# Mutating a minibinder against a Frankia casuarinae glycosyl hydrolase

Target, a glycosyl hydrolase from Frankia casuarinae (possibly a single domain): MFRDCFRKIATAIRSTDSEVKIDWTFNAHASPVPSGNSPWGAYPGDEYVDYVGIDAYDHFPPSKDEATWNKQCEDVNGLCYVIRFAREHGKKVGVGEWGVASCSGDGGGDNPFYIQKMFDTFKAASDVMGYDAYFSDPTPGNVCSTITNGGQNPKAAAMYKKLFGSGAS

Starting binder: MPVQYMTRIERANDRRIARLTLAPPTDDDADAPTVDLTDDELRAFLSRAVRRSRRRRIRESFPVTPLSDDRYRLVPYPAEDVDF

The two are predicted to dock like this:
Amino acid sequence: MFRDCFRKIATAIRSTDSEVKIDWTFNAHASPVPSGNSPWGAYPGDEYVDYVGIDAYDHFPPSKDEATWNKQCEDVNGLCYVIRFAREHGKKVGVGEWGVASCSGDGGGDNPFYIQKMFDTFKAASDVMGYDAYFSDPTPGNVCSTITNGGQNPKAAAMYKKLFGSGAS
Amino acid sequence: MPVQYMTRIERANDRRIARLTLAPPTDDDADAPTVDLTDDELRAFLSRAVRRSRRRRIRESFPVTPLSDDRYRLVPYPAEDVDF
């Protein structure tokens, strides 16, 4: 049912204007989908997808060091897995939202290490990376990811500016 | 199962992208006005949204929930248009 819904939406959009690209996205955490903690059972098939997408945040688990980063990124619903899937399927990767998570006990906080790892990962995957968009939101009760000067995450903001802010794209 | 596609037609890197995110319904959507559409009505709605994205620099977002094989529920957001 949900795969068929995606396919119908994608077909309708493409039949109207083929310049619009189709992005199938899930959240990096286990979403409430029929396949339990794996989003891949909802994948609609290669012919309906231009971008395989992920919304990724530094929580569940947070990335404190290389070992925890690798666990987060290599998980079946993590960014590294998405990159490999996209390569194997001839697709681009879309990271429509990403950021630090400093408002929950399960988040990495003001974490410049996470910013560095995301930058390195995007750069190493430049063959398939289509786009990324940092989600800068200060809202309490959400991820608290803002990277503006004087905001919630000054260390992450400085690292982001260092790596992304001088035309590193 | 209360699964939906948060459907967004937006621009990224000078490309128009229809980003469909698997998500549960939010509390904000629970009381919002909804409309139930057939396949043909959904197609017409999507075609109008795609055509607006060509003419206007706007972002359109609407959850789509499949109710049956040819019935869909949408939450139409109020339009915030930029003048042409």
């Amino acid at each position: 049912m949900f795969r068929d819904c995606f396919r119908k939406i994608a077909t309708a959009i493409r039949s109207t204007d083929s310049e619009v690209k189709i992005d199938w996205t899930f959240n990096a955490h286990a979403s409430p989908v029929p396949s339990g903690n794996s989003p891949w059972g909802a994948y609609p098939g290669d012919e309906y997808v231009d971008y395989v997408g992920i919304d990724a945040y530094d929580h569940f688990p947070p990335s404190k060091d290389e070992a925890t980063w690798n666990k987060q990124c290599e998980d079946v619903n993590g960014l590294c897995y998405v990159i490999r899937f996209a390569r194997e399927h001839g697709k681009k990767v879309g990271v429509g939202e990403w950021g630090v998570a400093s408002c929950s006990g399960d988040g990495g906080g003001d974490n410049p290490f996470y910013i560095q790892k995301m930058f390195d990962t995007f750069k190493a995957a430049s063959d398939v990376m289509g786009y990324d968009a940092y989600f800068s939101d200060p809202t309490p009760g959400n991820v608290c990811s803002t990277i503006t000067n004087g905001g919630q995450n000054p260390k992450a903001a400085a690292m982001y500016k260092k790596l992304f802010g001088s035309g590193a794209s | 199962m209360p699964v939906q596609y948060m459907t967004r037609i937006e621009r990224a890197n000078d490309r128009r992208i229809a980003r469909l995110t698997l998500a549960p319904p939010t509390d904000d959507d629970a009381d919002a006005p909804t409309v139930d559409l057939t396949d043909d009505e959904l197609r017409a709605f999507l075609s109008r949204a795609v055509r607006r994205s060509r003419r206007r620099r706007i972002r359109e977002s609407f959850p789509v929930t499949p109710l049956s094989d040819d019935r869909y529920r949408l939450v139409p957001y109020p339009a915030e248009d930029v003048d042409f």

All structures and binding effects here were computed, not measured, and would need experimental confirmation.

## Round 1: Ile17Leu/Ala18Arg

With Ile17Leu/Ala18Arg on the binder's second strand, predicted affinity fell far below that of the parent, the best design so far. Leu17 still lay against the target's Tyr51 and Tyr131. However, Ala18 had formed backbone hydrogen bonds with target Lys21 and Asp23, and Arg18 kept only the Lys21 pairing. The binder shifted, and its Tyr5 lost target Phe2 and Cys5. Disturbed strand pairing was a plausible cause, though neither mutation was tested alone.

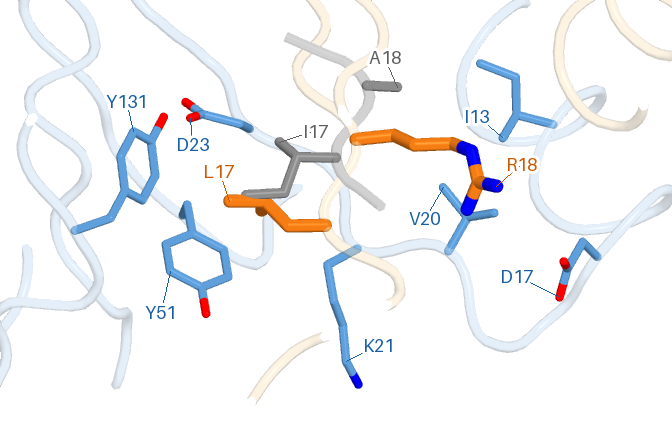
Ile17Leu/Ala18Arg near target Lys21, Asp23, Tyr51 and Tyr131, with old side chains gray, new ones orange and target residues blue. Each close-up shows one of several predicted models, with close polar atoms joined by dashes; only those that persist from model to model count as bonds in the text.

## Round 2: Arg16Trp

In the Arg16Trp variant, the binder's modelled hold was essentially unchanged. This second-strand position gave up salt bridges to target Asp17 and Glu19 but retained packing on Val20 and backbone pairing with Lys21. Binder Arg54 picked up Glu19, perhaps compensating. The parent was kept.

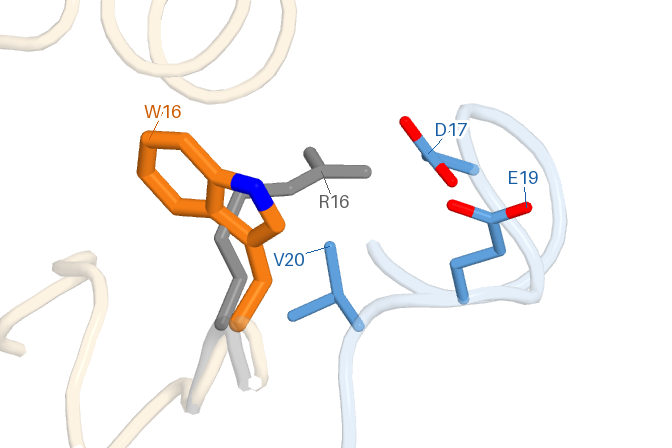
Arg16Trp beside target Asp17, Glu19 and Val20.

## Round 3: Thr34Val

Thr34Val was predicted to bind about as well as the parent, and was not adopted. Neither side chain at this loop position made steady target contact, so exchanging a hydroxyl for a methyl probably mattered little.

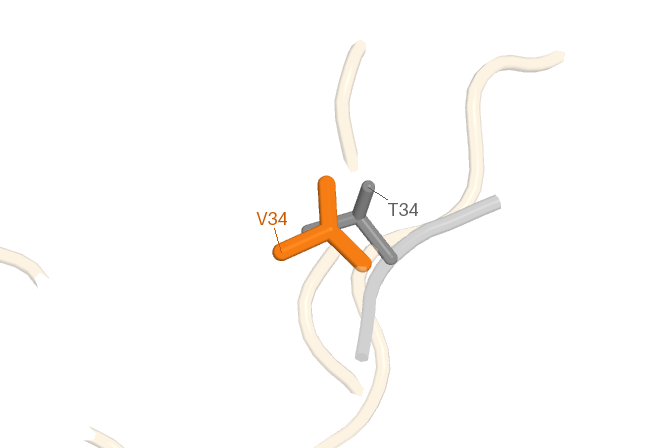
Thr34Val, with no target residue close enough to draw.

## Round 4: Arg19Tyr/Arg51Tyr

Arg19Tyr/Arg51Tyr was expected to lower affinity. On the second strand, Arg19 had formed salt bridges with target Asp55 and Glu97, whereas neutral Tyr19 only packed against Asp23 and Tyr131. Binder position 51, in the second helix, touched target Thr16 either way. Lost charge pairing was the likelier explanation, although the mutations were not separated.

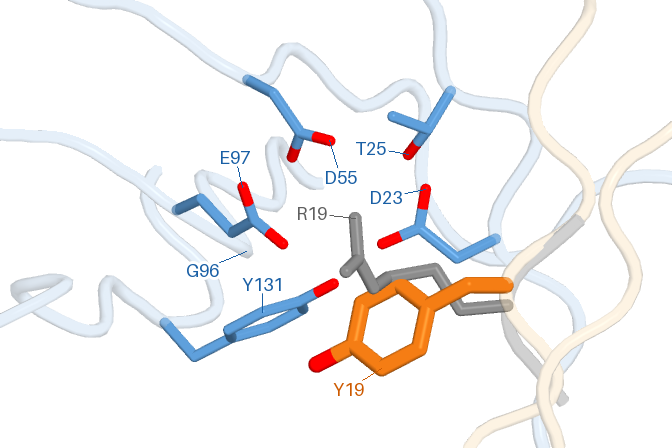
Arg19Tyr among target Asp23, Asp55, Glu97 and Tyr131.

## Round 5: Val3Leu

Val3Leu raised the binder's predicted affinity. Val3, in the N-terminal loop, had made no steady contact, but the longer leucine reached target Phe2, as did binder Leu22. Covering this aromatic ring with nonpolar side chains probably supplied the gain. The variant became the parent.

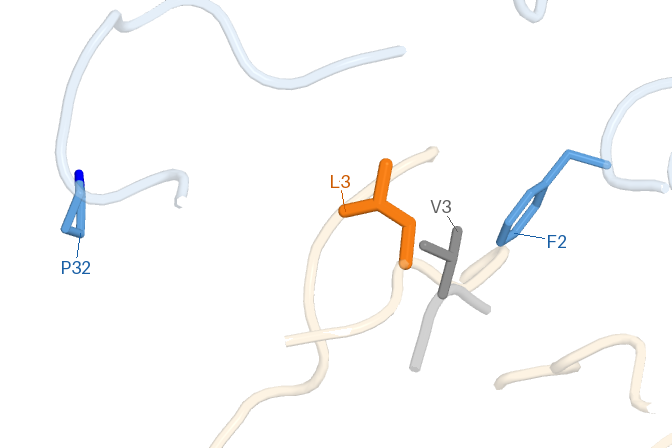
Val3Leu near target Phe2 and Pro32.

## Round 6: Leu42Gln

The complex bearing Leu42Gln was predicted to be far looser than the parent's, and the binder could not be placed reliably. Leu42, in the second helix, had only grazed target Ile9, too little to explain the result. A polar glutamine may have disrupted the binder's own hydrophobic packing.

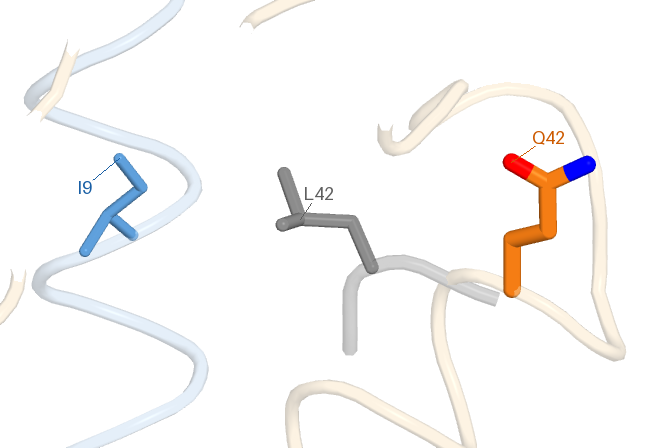
Leu42Gln near target Ile9, overlaid on the parent's pose.

## Round 7: Arg8Gln/Ile17Gly

With Arg8Gln/Ile17Gly, computed affinity dropped sharply, and no trustworthy binding arrangement emerged. Arg8, on the first strand, had formed a salt bridge with target Glu97, while Ile17 had rested against Tyr51 and Tyr131. Glutamine lacks the charge, and glycine offers no side chain and favors strands poorly. Either change could have been responsible.

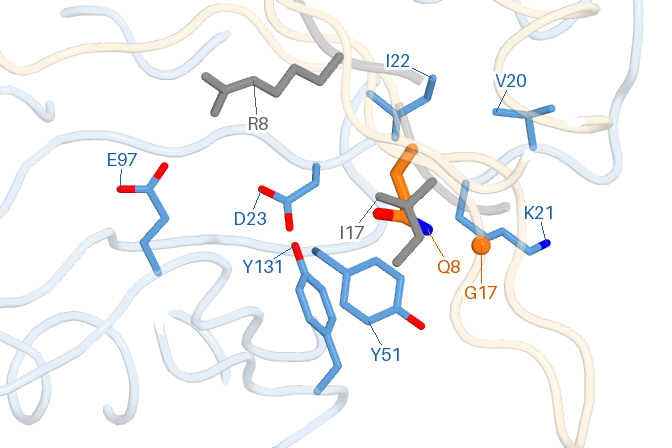
Arg8Gln/Ile17Gly overlaid on the parent's pose, near target Tyr51, Glu97 and Tyr131.

## Round 8: Met1Asn/Phe84Arg

In the Met1Asn/Phe84Arg variant, the predicted hold was stronger. Both mutations replaced hydrophobic chain ends with polar residues, but neither position touched the target steadily before or after. Binder Pro24 regained a contact with target Pro32 seen in the starting design; otherwise, the contacts offered no explanation. Both mutations joined Leu3 in the new parent.

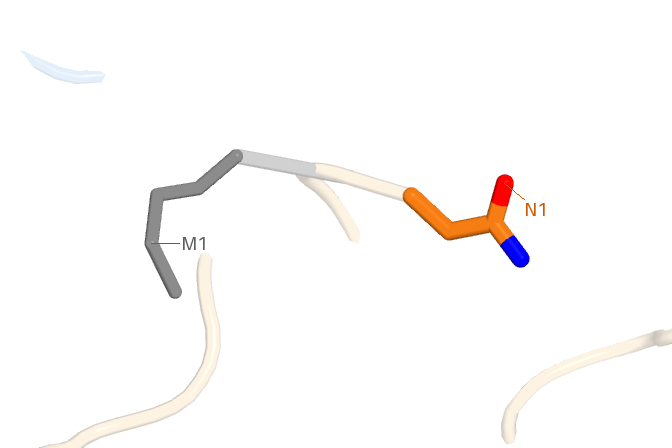
Met1Asn, with the old binder overlaid on the new pose and no target residue close enough to draw.

## Round 9: Arg19His/Val64Phe

Arg19His/Val64Phe was predicted to be a much weaker binder than the parent. His19 hydrogen-bonded to target Asp23 and Tyr131 but lost arginine's salt bridge to Asp55. On the fourth strand, the bulkier Phe64 added target Cys5 to the existing Ile9 contact. Binder Ala12, Asn13 and Ile17 lost contacts with target Tyr131, Gly130 and Tyr51, respectively. As in round 4, the result suggested a need for positive charge at 19, though crowding by Phe64 remained possible.

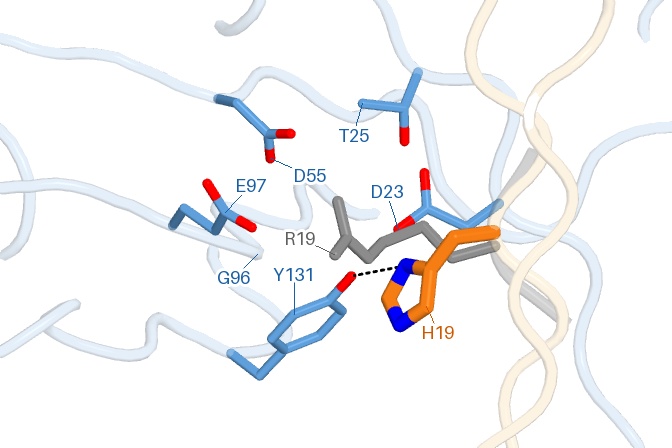
Arg19His among target Asp23, Asp55, Glu97 and Tyr131.

## Round 10: Leu46Ile

Leu46Ile was expected to reduce affinity. This second-helix position still packed against target Ile9 and Ala12 and even added Ile13, but binder Leu22 and Pro24 lost target Phe2 and Pro32. Isoleucine branches closer to the backbone and suits helices less well, which may have altered the fit.

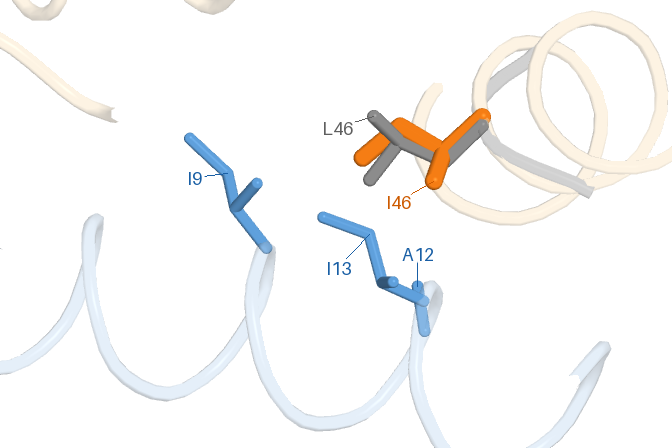
Leu46Ile against target Ile9, Ala12 and Ile13.

## Round 11: Arg16Met

Arg16Met lowered the binder's computed affinity. Like tryptophan earlier, methionine kept the target Val20 and Lys21 contacts and lost the Asp17 salt bridge, while binder Arg54 engaged Glu19. Lost charge alone therefore seemed insufficient as an explanation. This time, binder Asn13 and Ile17 also lost target Gly130 and Tyr51, suggesting wider loosening, although the parent had changed since round 2.

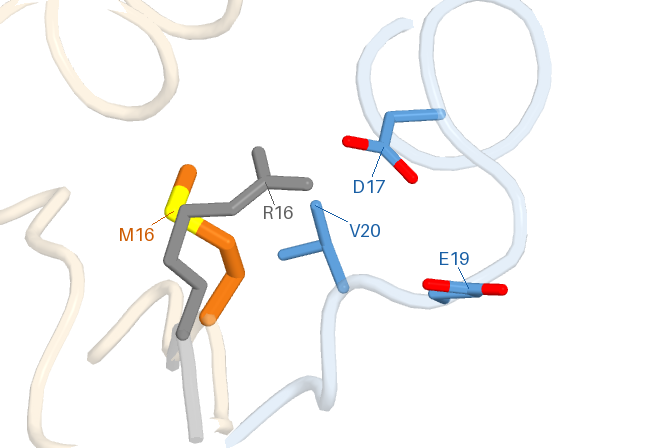
Arg16Met beside target Asp17, Glu19 and Val20.

## Round 12: Tyr72Phe/Asp83Val

The complex bearing Tyr72Phe/Asp83Val was predicted to be about as tight as the parent's. On the fifth strand, Phe72 preserved packing on target Cys5 but lacked the hydroxyl that had bonded to Lys8. Position 83, in the binder's tail, made no steady contact either way. The hydrogen bond appeared dispensable, and the parent stayed.

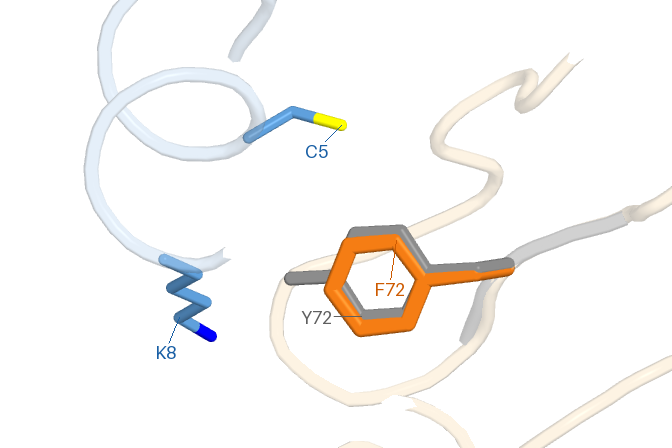
Tyr72Phe near target Cys5 and Lys8.

## Round 13: Asp39Gln

With Asp39Gln, predicted affinity roughly matched the parent's. Asp39, in the second helix, had formed a salt bridge with target Lys8. Glutamine substituted a hydrogen bond and maintained the packing, so a negative charge seemed unnecessary. The mutation was not retained.

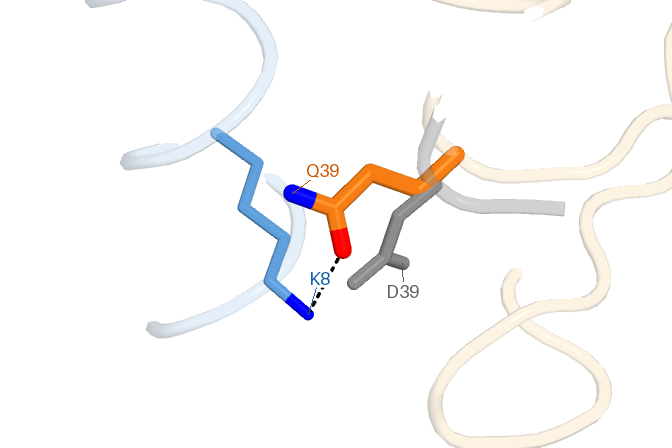
Asp39Gln beside target Lys8.

## Round 14: Asp39Asn

In the Asp39Asn variant, the modelled hold was again about the same, and the parent stood. Asparagine, shorter than glutamine, scarcely reached target Lys8. Together, the substitutions suggested that this pairing contributed little, as is common for salt bridges that compete with water.

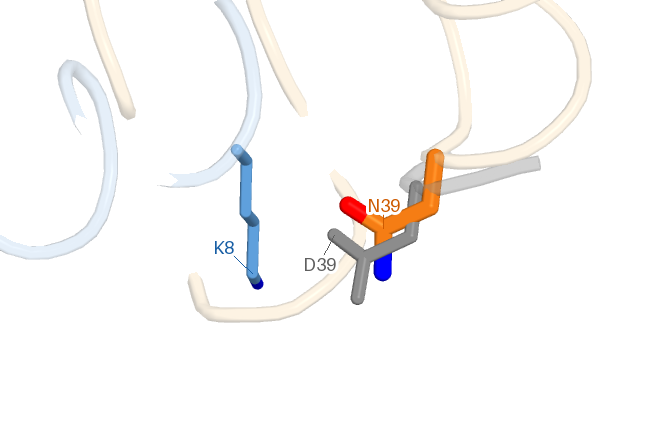
Asp39Asn beside target Lys8.

## Round 15: Arg11Lys/Leu20Ile

Arg11Lys/Leu20Ile was predicted to bind more weakly than the parent. Position 11, on the first strand, had no steady target contact with either residue. On the second strand, Ile20 preserved backbone pairing with target Asp23 and Thr25 and packing on Phe6, but lost Ile9, which binder Tyr5 now touched. Leucine's shape probably fitted better, although Arg11Lys could not be excluded as a cause.

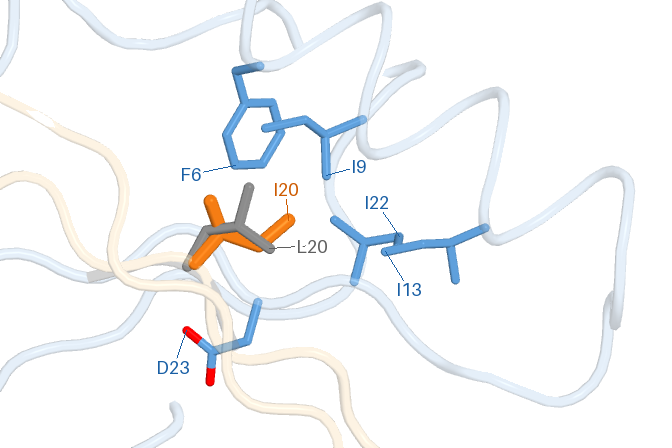
Leu20Ile near target Phe6, Ile9 and Asp23.

## Round 16: Ala18Ser

Ala18Ser was expected to lower affinity. Backbone pairing with target Lys21 and Asp23 survived, so the contacts did not account for the loss. The added hydroxyl may have been poorly accommodated near nonpolar target residues such as Ile13 and Ile22. A preference for a small, nonpolar side chain would also fit the Arg18 result in round 1.

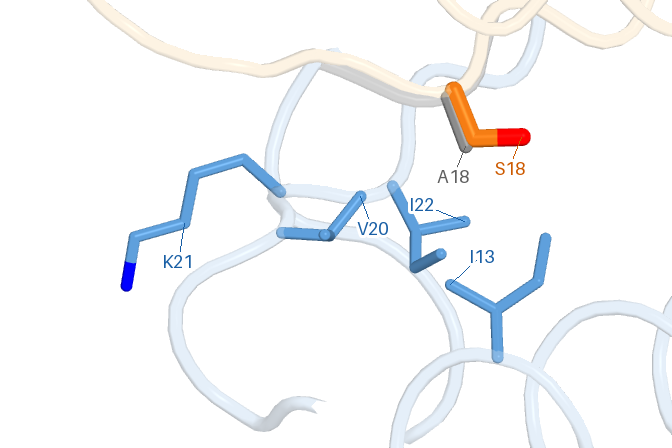
Ala18Ser near target Ile13, Val20, Lys21 and Ile22.

## The final design

The best design came from round 8. It carried Met1Asn/Val3Leu/Phe84Arg and was predicted to bind far better than the starting design, with a confidently modelled interface.

Final binder: NPLQYMTRIERANDRRIARLTLAPPTDDDADAPTVDLTDDELRAFLSRAVRRSRRRRIRESFPVTPLSDDRYRLVPYPAEDVDR

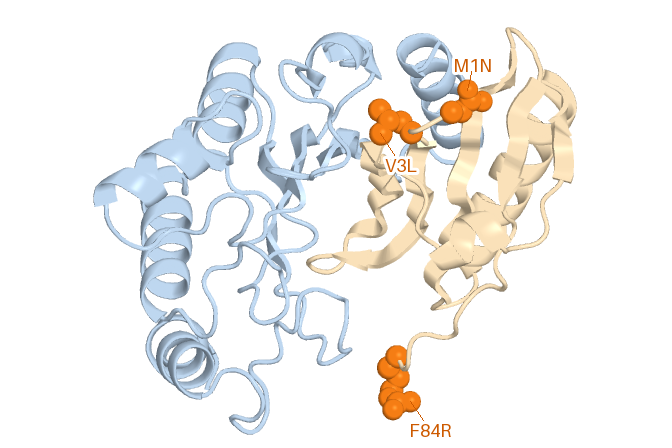
The final complex, with the target pale blue, the binder pale orange and side chains differing from the start as orange spheres.

## What the target wanted from a binder

The predictions favored a binder strand whose residues 16, 18, 20 and 22 paired with the target backbone at Lys21, Asp23 and Thr25, with small, nonpolar alanine at 18. Beside it, they favored hydrophobic cover for the target's N-terminal helix: Leu3 and Leu22 on Phe2, Leu20 on Phe6 and Ile9, and Leu46 on Ile9 and Ala12. Leucine was also preferred at 42, possibly to support the fold.

Variants with paired mutations suggested, less firmly, keeping Arg19 against target Asp55, Arg8 against Glu97, and Ile17 against Tyr51 and Tyr131. Polar chain ends were favored together, for unclear reasons. Side-chain bonds from binder positions 39 and 72 to target Lys8 appeared optional, and position 16 tolerated tryptophan but not methionine.

The predictions argued against polar residues at 18 or 42, against removing the charge at 19, and against treating leucine and isoleucine as interchangeable, since every variant containing such a swap fared worse.